Designing a minibinder against adenosylcobinamide kinase

The binder covers a surface of adenosylcobinamide kinase, a bacterial enzyme of cobalamin biosynthesis, where two helices present largely hydrophobic side chains and the surrounding loops add charged residues and exposed backbone. Every structure and binding outcome here is computed, and none has been measured.

Target sequence: MKSSKFKVQSSKKDPQPSPRDSRLIFVTGGCRSGKSKYALKLAESMNGRKLYLATGEPFDEEMAERIKKHKKERGNNWTTIEEPINVIDAVKKNKRCDVILLDCLTLWISNLLMKDSRLKKIIVNLISTCKHSKANIIIVSNEVGLGIVPDNELARKFRDIIGLANQRIAAASDDVYFVVSGIPLKIK

Starting binder, 63 residues: SEEEVFREAQRILRRSFRTGDAEEAVEAMDELVAEWERDNGRPMSPLGQLAIAAFQYIARNGQ

The two are predicted to dock like this:
């Protein structure tokens, strides 16, 4: 017995994305939770060409070394791109990638604060772009609700901005992992 | 000009990930803002203040 839910019109000017094998995956966790390491493990478990899309200048040398080691040992097809601002374009332009690891949403949003204040629209556009991509896309972001409450109002405001973005991404994702003390807990 | 402050704050944040010293990075960003405000005779814009606070938050809570 089952049935489905509502049916979406297809084959017209704005069709729903067809069912696809690729997935949007959200990996979140606190400071030093192991979230990026787990996201890399997920990406490595998938076949095909892989993009590490870093939203900061080369600040995560540990992740860069891990990716370089995996590429050398396994011969897999990793490419690294540093794109602090134009993440949506980078996803669109890398159509030949089968897996995209976006590390991380938190830093990306902070980079955008000086460029454009329309963060809600930008997050919606990222989601739409990811849902229309053929790639499996893994987005890493900080969990911000479980740490010590910041002692100033601007830091709390930024925390709230990240929390709302996390909610939007998680709602749109096919899978959501919360990584705690190095251990992933699948929560969606 | 606020964009130049933002770019320098990014460099400070990047160094803090290598050194592991978040509080040194936070203090350096505070000094960067104080210098800019002295030179310009006014506080940074609300959006600029938020952007710097975001980098200070990430220095303490990122990774």
């Amino acid at each position: 017995m089952k049935s489905s839910k509502f049916k979406v019109q297809s084959s017209k000017k704005d069709p729903q994305p067809s069912p696809r094998d690729s997935r949007l995956i959200f990996v979140t966790g606190g400071c030093r939770s192991g979230k990026s390491k787990y996201a890399l493990k997920l990406a490595e478990s998938m076949n095909g060409r892989k993009l590490y899309l870093a939203t900061g200048e080369p600040f995560d040398e540990e992740m860069a070394e891990r990716i370089k080691k995996h590429k050398k040992e396994r011969g897999n097809n990793w490419t690294t791109i540093e794109e602090p601002i134009n993440v949506i374009d980078a996803v669109k332009k890398n159509k030949r990638c089968d897996v995209i690891l976006l590390d991380c949403l938190t830093l990306w949003i902070s980079n955008l604060l000086m460029k454009d204040s329309r963060l809600k629209k930008i997050i919606v556009n990222l989601i739409s772009t990811c849902k229309h991509s053929k790639a499996n896309i893994i987005i890493v972001s900080n969990e911000v609700g479980l740490g010590i409450v910041p002692d100033n109002e601007l830091a709390r405001k930024f925390r709230d901005i990240i929390g709302l973005a996390n909610q939007r991404i998680a709602a749109a994702s096919d899978d959501v992992y919360f990584v705690v003390s190095g251990i992933p807990l699948k929560i969606k | 000009s606020e964009e130049e402050v933002f770019r320098e704050a990014q460099r400070i944040l990047r160094r803090s990930f290598r050194t592991g010293d978040a509080e040194e990075a936070v203090e350096a960003m505070d000094e960067l803002v104080a210098e800019w405000e002295r030179d310009n005779g006014r506080p940074m814009s609300p959006l600029g203040q938020l952007a710097i606070a975001a980098f200070q938050y990430i220095a303490r809570n990122g990774q």

At the start, the binder's third helix lays Leu50, Ala54, Tyr57 and Ile58 around target Phe158. Its first helix sets Phe6 against target Asn111 and Met114 and makes salt bridges from Glu3 to target Lys115 and from Arg14 to target Glu57. Each round modifies the working design, meaning the best one so far, and is judged against it.

Round 1 tries R14L+L47Q, and the predicted verdict is favorable. In the binder's first helix, Leu14 gives up the arginine's salt bridge and its packing against target Glu57 and Pro58. In the third helix, Gln47 only grazes target Leu113 and Met114, as the leucine did, while coming near Asp116. A polar amide may suit that charged edge, but these contacts do not really explain the gain, and neither substitution can take the credit alone. Both are carried forward.

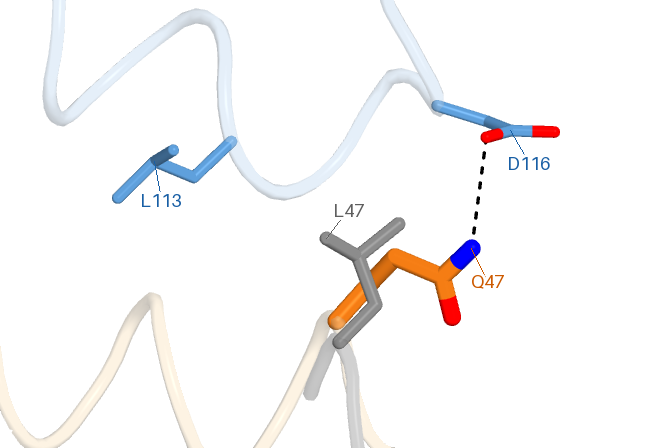
L47Q, with the old side chain in gray, the new one in orange, and target Leu113 and Asp116 in blue. Dashes in these pictures mark polar contacts in a single prediction; some don't hold up in repeat predictions, and the text doesn't count them.

In round 2, the set E2M+F55I+I58V+Q63N is predicted to underperform the working design. Binder Met2 gains packing against target Met114, but the smaller Ile55 and Val58 retain only light contact where their predecessors sat against target Ser110, Thr106, Leu107 and Phe158. At the binder's tail, Asn63 loses the hydrogen bonds to target Arg32 and Lys35. Any of these losses could be responsible, and the set is dropped.

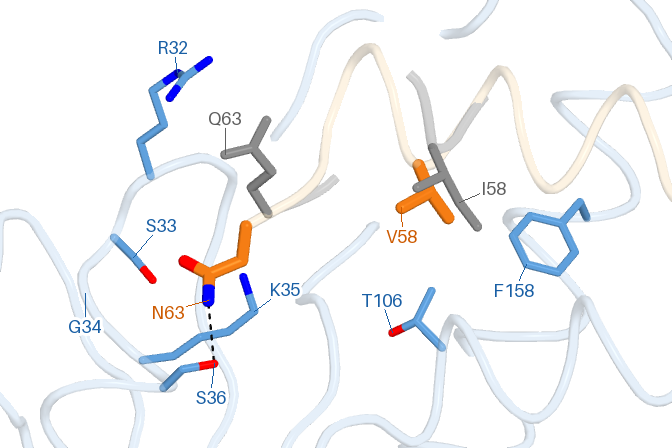
Q63N and I58V, with target Arg32, Lys35, Thr106 and Phe158.

Once R18Y+I58L is made in round 3, the binder is expected to grip about as tightly as the working design. Binder Leu58 covers the same target residues as isoleucine, namely Thr106, Leu107 and Phe158, which suggests that this site accepts either shape of an equally large aliphatic group. Binder Tyr18 loses a faint contact with target Glu61, while Leu14 settles against target Gly56 and Glu57. The working design stays as it is.

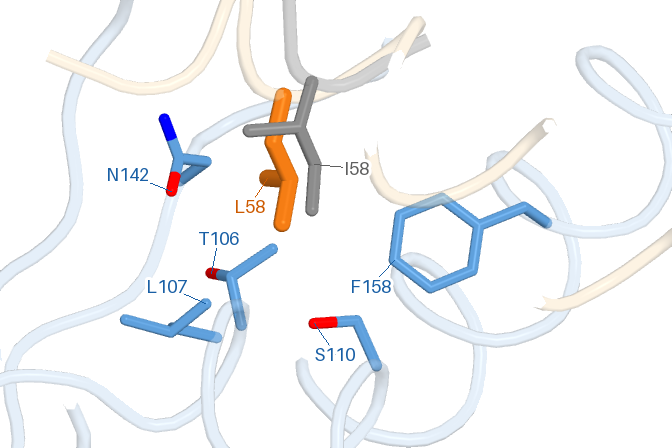
I58L among target Thr106, Leu107 and Phe158.

In round 4, Q10R in the binder's first helix is predicted to favor binding. The glutamine hydrogen-bonds to target Asn111. Arginine keeps that bond, adds one to the backbone of target Thr55 and rests against Pro84, and the model also shows binder Glu3 regaining its salt bridge to target Lys115. The likely advantage is that a long side chain with several hydrogen-bond donors can span the gap between a target helix and a neighboring loop. Arg10 is kept.

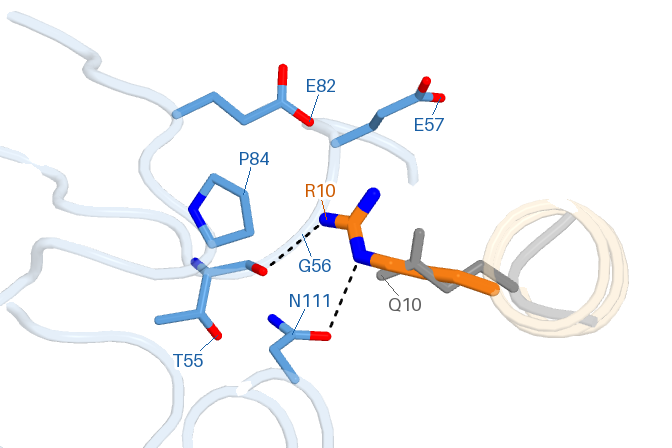
Q10R with target Thr55, Pro84 and Asn111.

With F6L+R10Y+E31D+Q47K in round 5, binding is expected to decrease sharply. Binder Tyr10 still reaches the backbone of target Thr55 and lies against Asn111 and Met114, but no longer hydrogen-bonds to Asn111. Binder Leu6 also loses touch with that asparagine. Binder Lys47 trades the hydrogen bond that Gln47 now makes to the backbone of target Leu113 for a salt bridge with Asp116, while Asp31, in the binder's second helix, stays out of the interface. Losing the arginine is a plausible cause, though this round cannot isolate it. Nothing is kept.

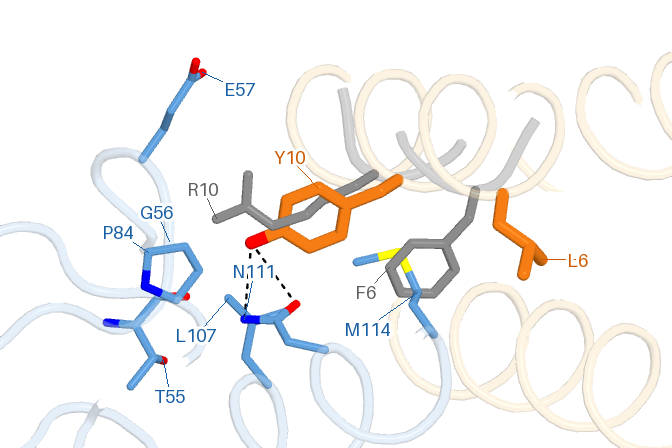
R10Y and F6L near target Thr55, Asn111 and Met114.

In round 6, F17I+Y57I produces much looser predicted binding than the working design. Beforehand, binder Phe17 lies against target Phe59, and binder Tyr57 spreads across target Val144, Pro150, Phe158 and Arg159. The variant cannot be placed reliably on the target, so its contacts are unknown. Isoleucine probably cannot cover what a broad aromatic ring does, but the two substitutions are not separated, and both are discarded.

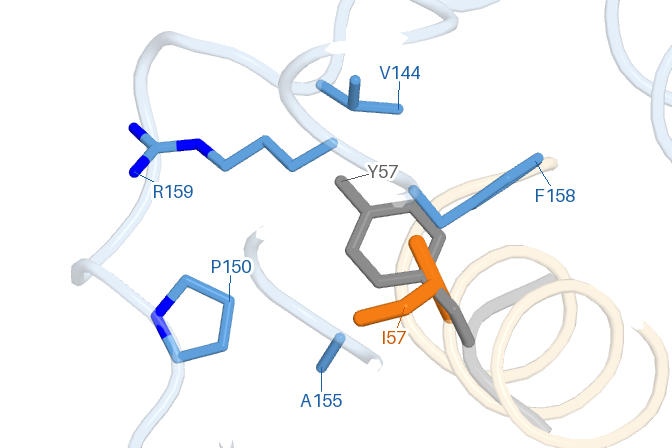
Y57I with target Val144, Pro150, Phe158 and Arg159.

Round 7 takes F6L alone, and the computed verdict is favorable. The binder's phenylalanine touches target Asn111 and Met114, whereas leucine keeps only Met114. Binder Arg10 now packs against both, and Gln47 against target Lys115, although the binder's Glu3 salt bridge and its Ala51 contact with target Met114 disappear. The smaller residue seems to make room for the arginine. Leu6 is carried forward, showing that a losing set such as round 5 can contain a substitution that helps on its own.

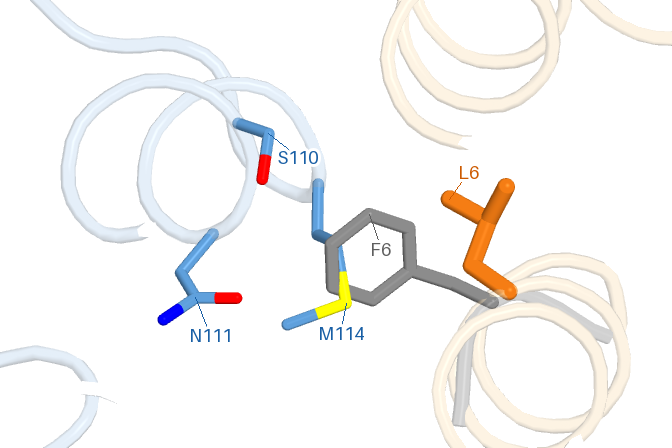
F6L beside target Ser110, Asn111 and Met114.

In round 8, G62M roughly matches the working design in predicted binding. Glycine in the binder's terminal loop only skims target Lys35, Phe59 and Asn142, while methionine lies firmly against Thr106 and Asn142. Binder Leu14 also picks up target Glu57, but binder Ala54 leaves target Ser110, and the backbone hydrogen bond from binder Gln63 to target Arg32 is lost. The gains and losses may cancel, and the glycine stays.

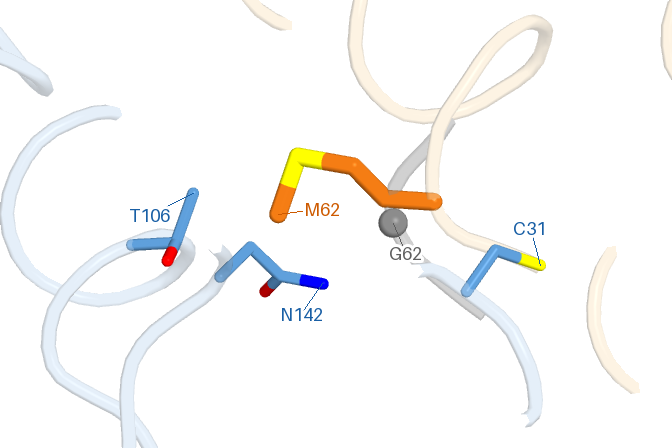
G62M with target Cys31, Thr106 and Asn142.

Once L50F is made in round 9, the binder is expected to hold the target more loosely. Leucine at this third-helix position touches target Leu113 and Lys157, and phenylalanine adds Leu154, Phe158 and Ile161. However, binder Gln47 and Ala54 lose their packing against target Lys115 and Ser110, respectively. The ring may wedge the helix out of its preferred seat, so that more contact at one position costs its neighbors. Leu50 remains.

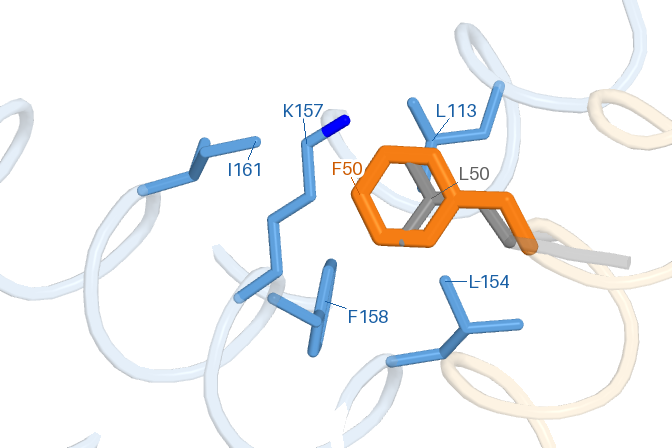
L50F among target Leu113, Leu154, Lys157, Phe158 and Ile161.

In round 10, L6Y is predicted to disfavor binding strongly. Tyrosine keeps the leucine's contact with target Met114, and it both touches Asn111 and hydrogen-bonds to its backbone. Meanwhile binder Arg10 loses its packing against those same residues. Together with round 7, this suggests that either aromatic ring at binder position 6 competes with the arginine for space, and that an extra hydrogen bond does not repay the cost. Leu6 stays.

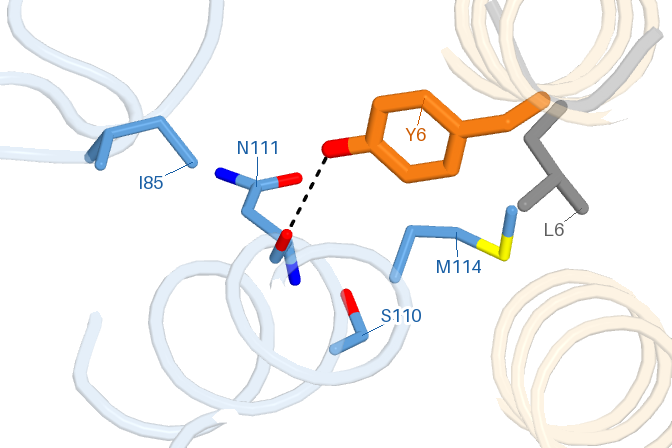
L6Y near target Ile85, Asn111 and Met114.

With G62S in round 11, binding is expected to decrease. Serine in the binder's tail makes only glancing contact with target Lys35, Thr106 and Asn142, little different from glycine, so the contacts offer no clear explanation. Since methionine is tolerated here, size alone is unlikely to be the problem; a hydroxyl without a good partner is one possibility. The substitution is dropped.

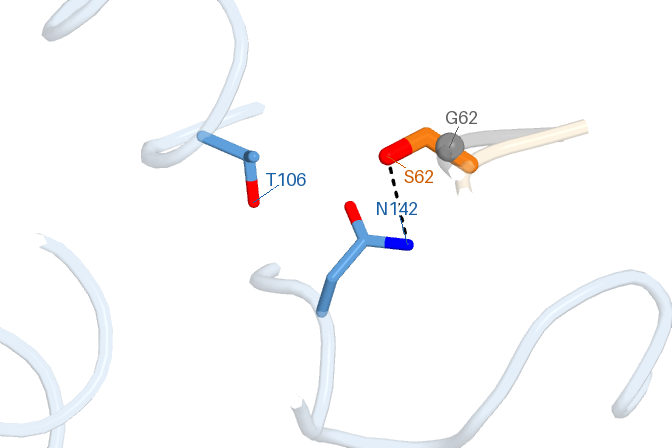
G62S beside target Thr106 and Asn142.

In round 12, R7M+F17L+N61Y+G62M produces tighter predicted binding. Binder Met7 brushes target Met114 as the arginine did, binder Leu17 preserves the contact with target Phe59, and binder Tyr61 just reaches target Cys31. The most visible change is binder Met62, which nestles against target Thr106, Asn142 and Val144, while binder Tyr57 relinquishes Val144 and Ala54 leaves target Ser110. Yet G62M was neutral alone, so the source of the gain is unclear. All four substitutions enter the working design.

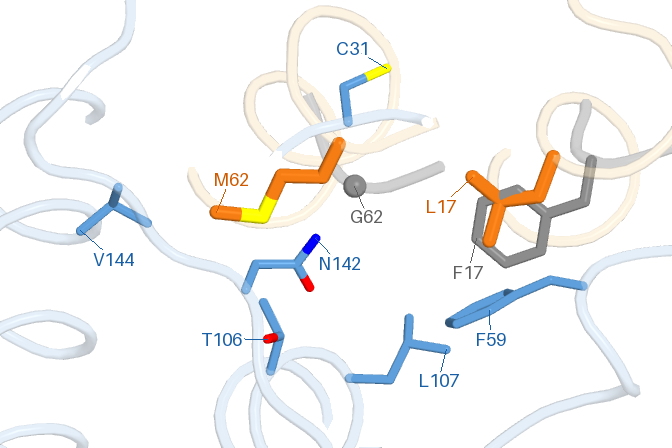
G62M and F17L with target Phe59, Thr106, Asn142 and Val144.

Round 13 makes the reversion M62G, and the predicted verdict is neutral. The methionine's packing vanishes, but binder Tyr57 recovers target Val144, binder Ala54 returns to target Ser110, and binder Arg18 meets target Phe59. Methionine and glycine are thus comparable in two backgrounds, which points to the other substitutions of round 12, singly or together, as the source of that gain. The working design retains Met62.

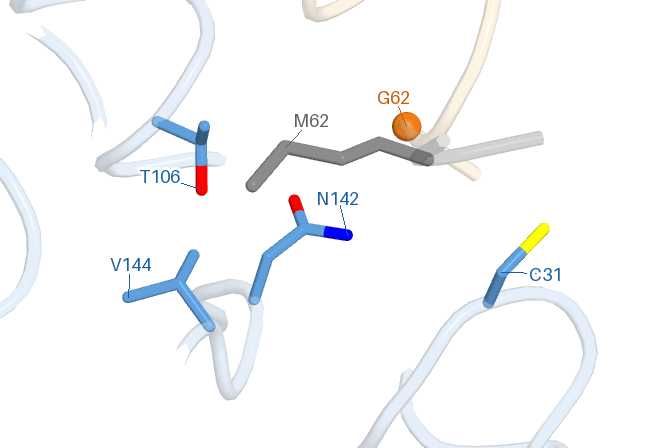
M62G with target Cys31, Thr106, Asn142 and Val144.

In round 14, M7F+R10N+L50I+Y57H is predicted to fall far short of the working design. No dependable bound arrangement emerges, so only the old contacts can guide an explanation. Binder Met7 is peripheral, but asparagine is probably too short to reproduce the Arg10 bridge between target Thr55 and Asn111. The set also reshapes binder Leu50 beside target Leu113 and Lys157, and swaps binder Tyr57 for a smaller, more polar ring beside target Pro150 and Phe158. None of it is kept.

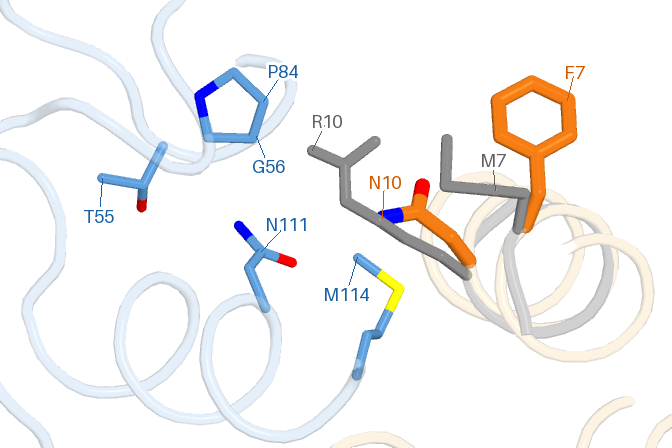
R10N and M7F, laid onto the earlier design's pose, with target Thr55, Asn111 and Met114.

Once Q47W+Q49L+A54N+M62N is made in round 15, the binder is expected to grip far more loosely. Again its position on the target is too uncertain to give new contacts. In the working design, binder Gln47 hydrogen-bonds to the backbone of target Leu113, binder Gln49 hardly reaches target Leu154, and binder Ala54 sits directly against target Phe158. A bulky tryptophan could disrupt the hydrogen bond, and the asparagines put polar amides where alanine and methionine supplied nonpolar packing. The blame cannot be divided, and the set is rejected.

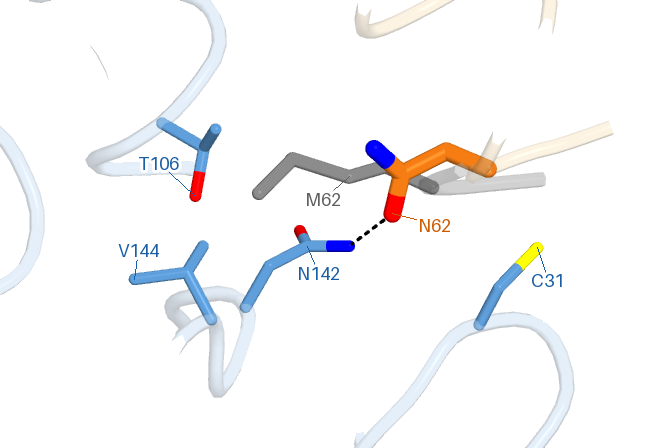
M62N near target Cys31, Thr106, Asn142 and Val144.

In round 16, I58A in the binder's third helix strongly disfavors modelled binding. Isoleucine fills the space among target Thr106, Leu107 and Phe158, whereas alanine makes no lasting contact, and binder Met62 also slips away from target Val144. This single substitution argues that the site needs hydrophobic bulk, consistent with leucine appearing in a neutral set and the smaller valine in a losing one. Ile58 stays.

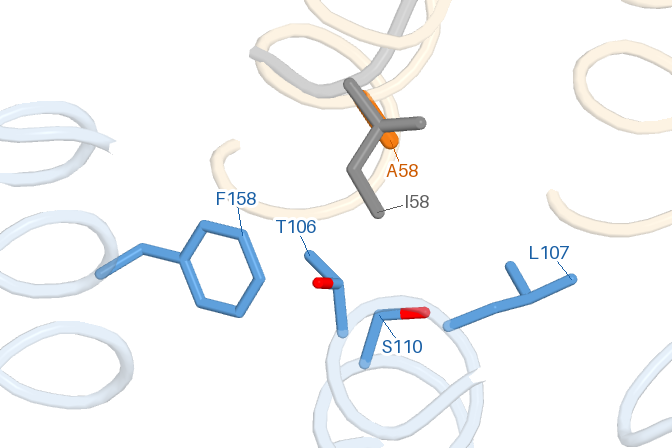
I58A with target Thr106, Leu107, Ser110 and Phe158.

With L17F+Q47K+Q56E+Y61N in round 17, binding is expected to decrease. Binder Phe17 and Asn61 meet target Phe59 and Cys31 much as the residues they replace do, and binder position 56 remains off the interface. The clearest loss is at binder Lys47, which gives up the glutamine's hydrogen bond to the backbone of target Leu113 and its close fit against Lys115 and Asp116, this time without forming a salt bridge. Undoing part of round 12 may also contribute. The set is dropped.

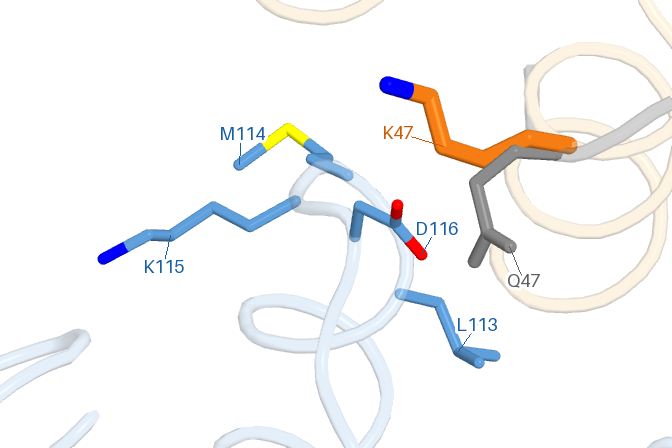
Q47K beside target Leu113, Met114, Lys115 and Asp116.

The best design overall is the one from round 12. It carries F6L+R7M+Q10R+R14L+F17L+L47Q+N61Y+G62M, has a confidently modelled interface, and is predicted to bind far better than the start.

Final sequence: SEEEVLMEARRILLRSLRTGDAEEAVEAMDELVAEWERDNGRPMSPQGQLAIAAFQYIARYMQ

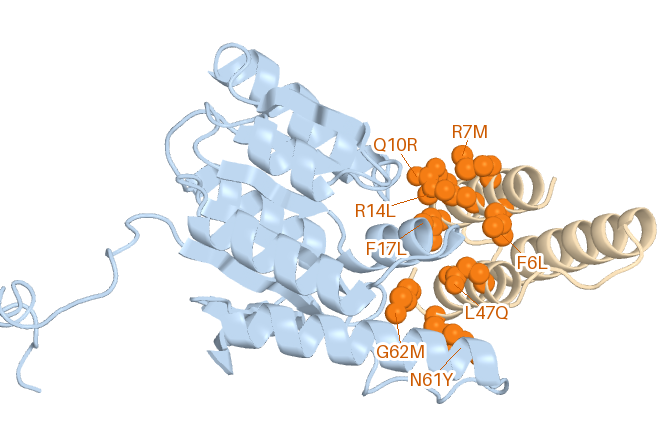
The whole final complex, with the target in pale blue, the binder in pale orange, and side chains that differ from the start as orange spheres.

For this target, the predictions favor a binder helix that fits closely around target Phe158. Binder position 58 needs an aliphatic side chain the size of isoleucine, and position 50 does better with leucine than phenylalanine. The binder's small Ala54 and aromatic Tyr57 look worth preserving, as does Phe55 against target Ser110 and Met114, although these were only changed alongside other residues.

On the binder's first helix, the predictions favor Arg10 linking target Thr55 and Asn111, with a compact leucine at position 6 beside it. At the edges, binder Gln47 against the backbone of target Leu113 and binder Leu17 against target Phe59 have support only from combined substitutions, while binder position 62 accepts glycine or methionine but does worse with serine. The things to avoid in the binder are aromatic rings at position 6, extra bulk at 50 and a small side chain at 58, and more generally any new contact that comes at the expense of a well-placed neighbor.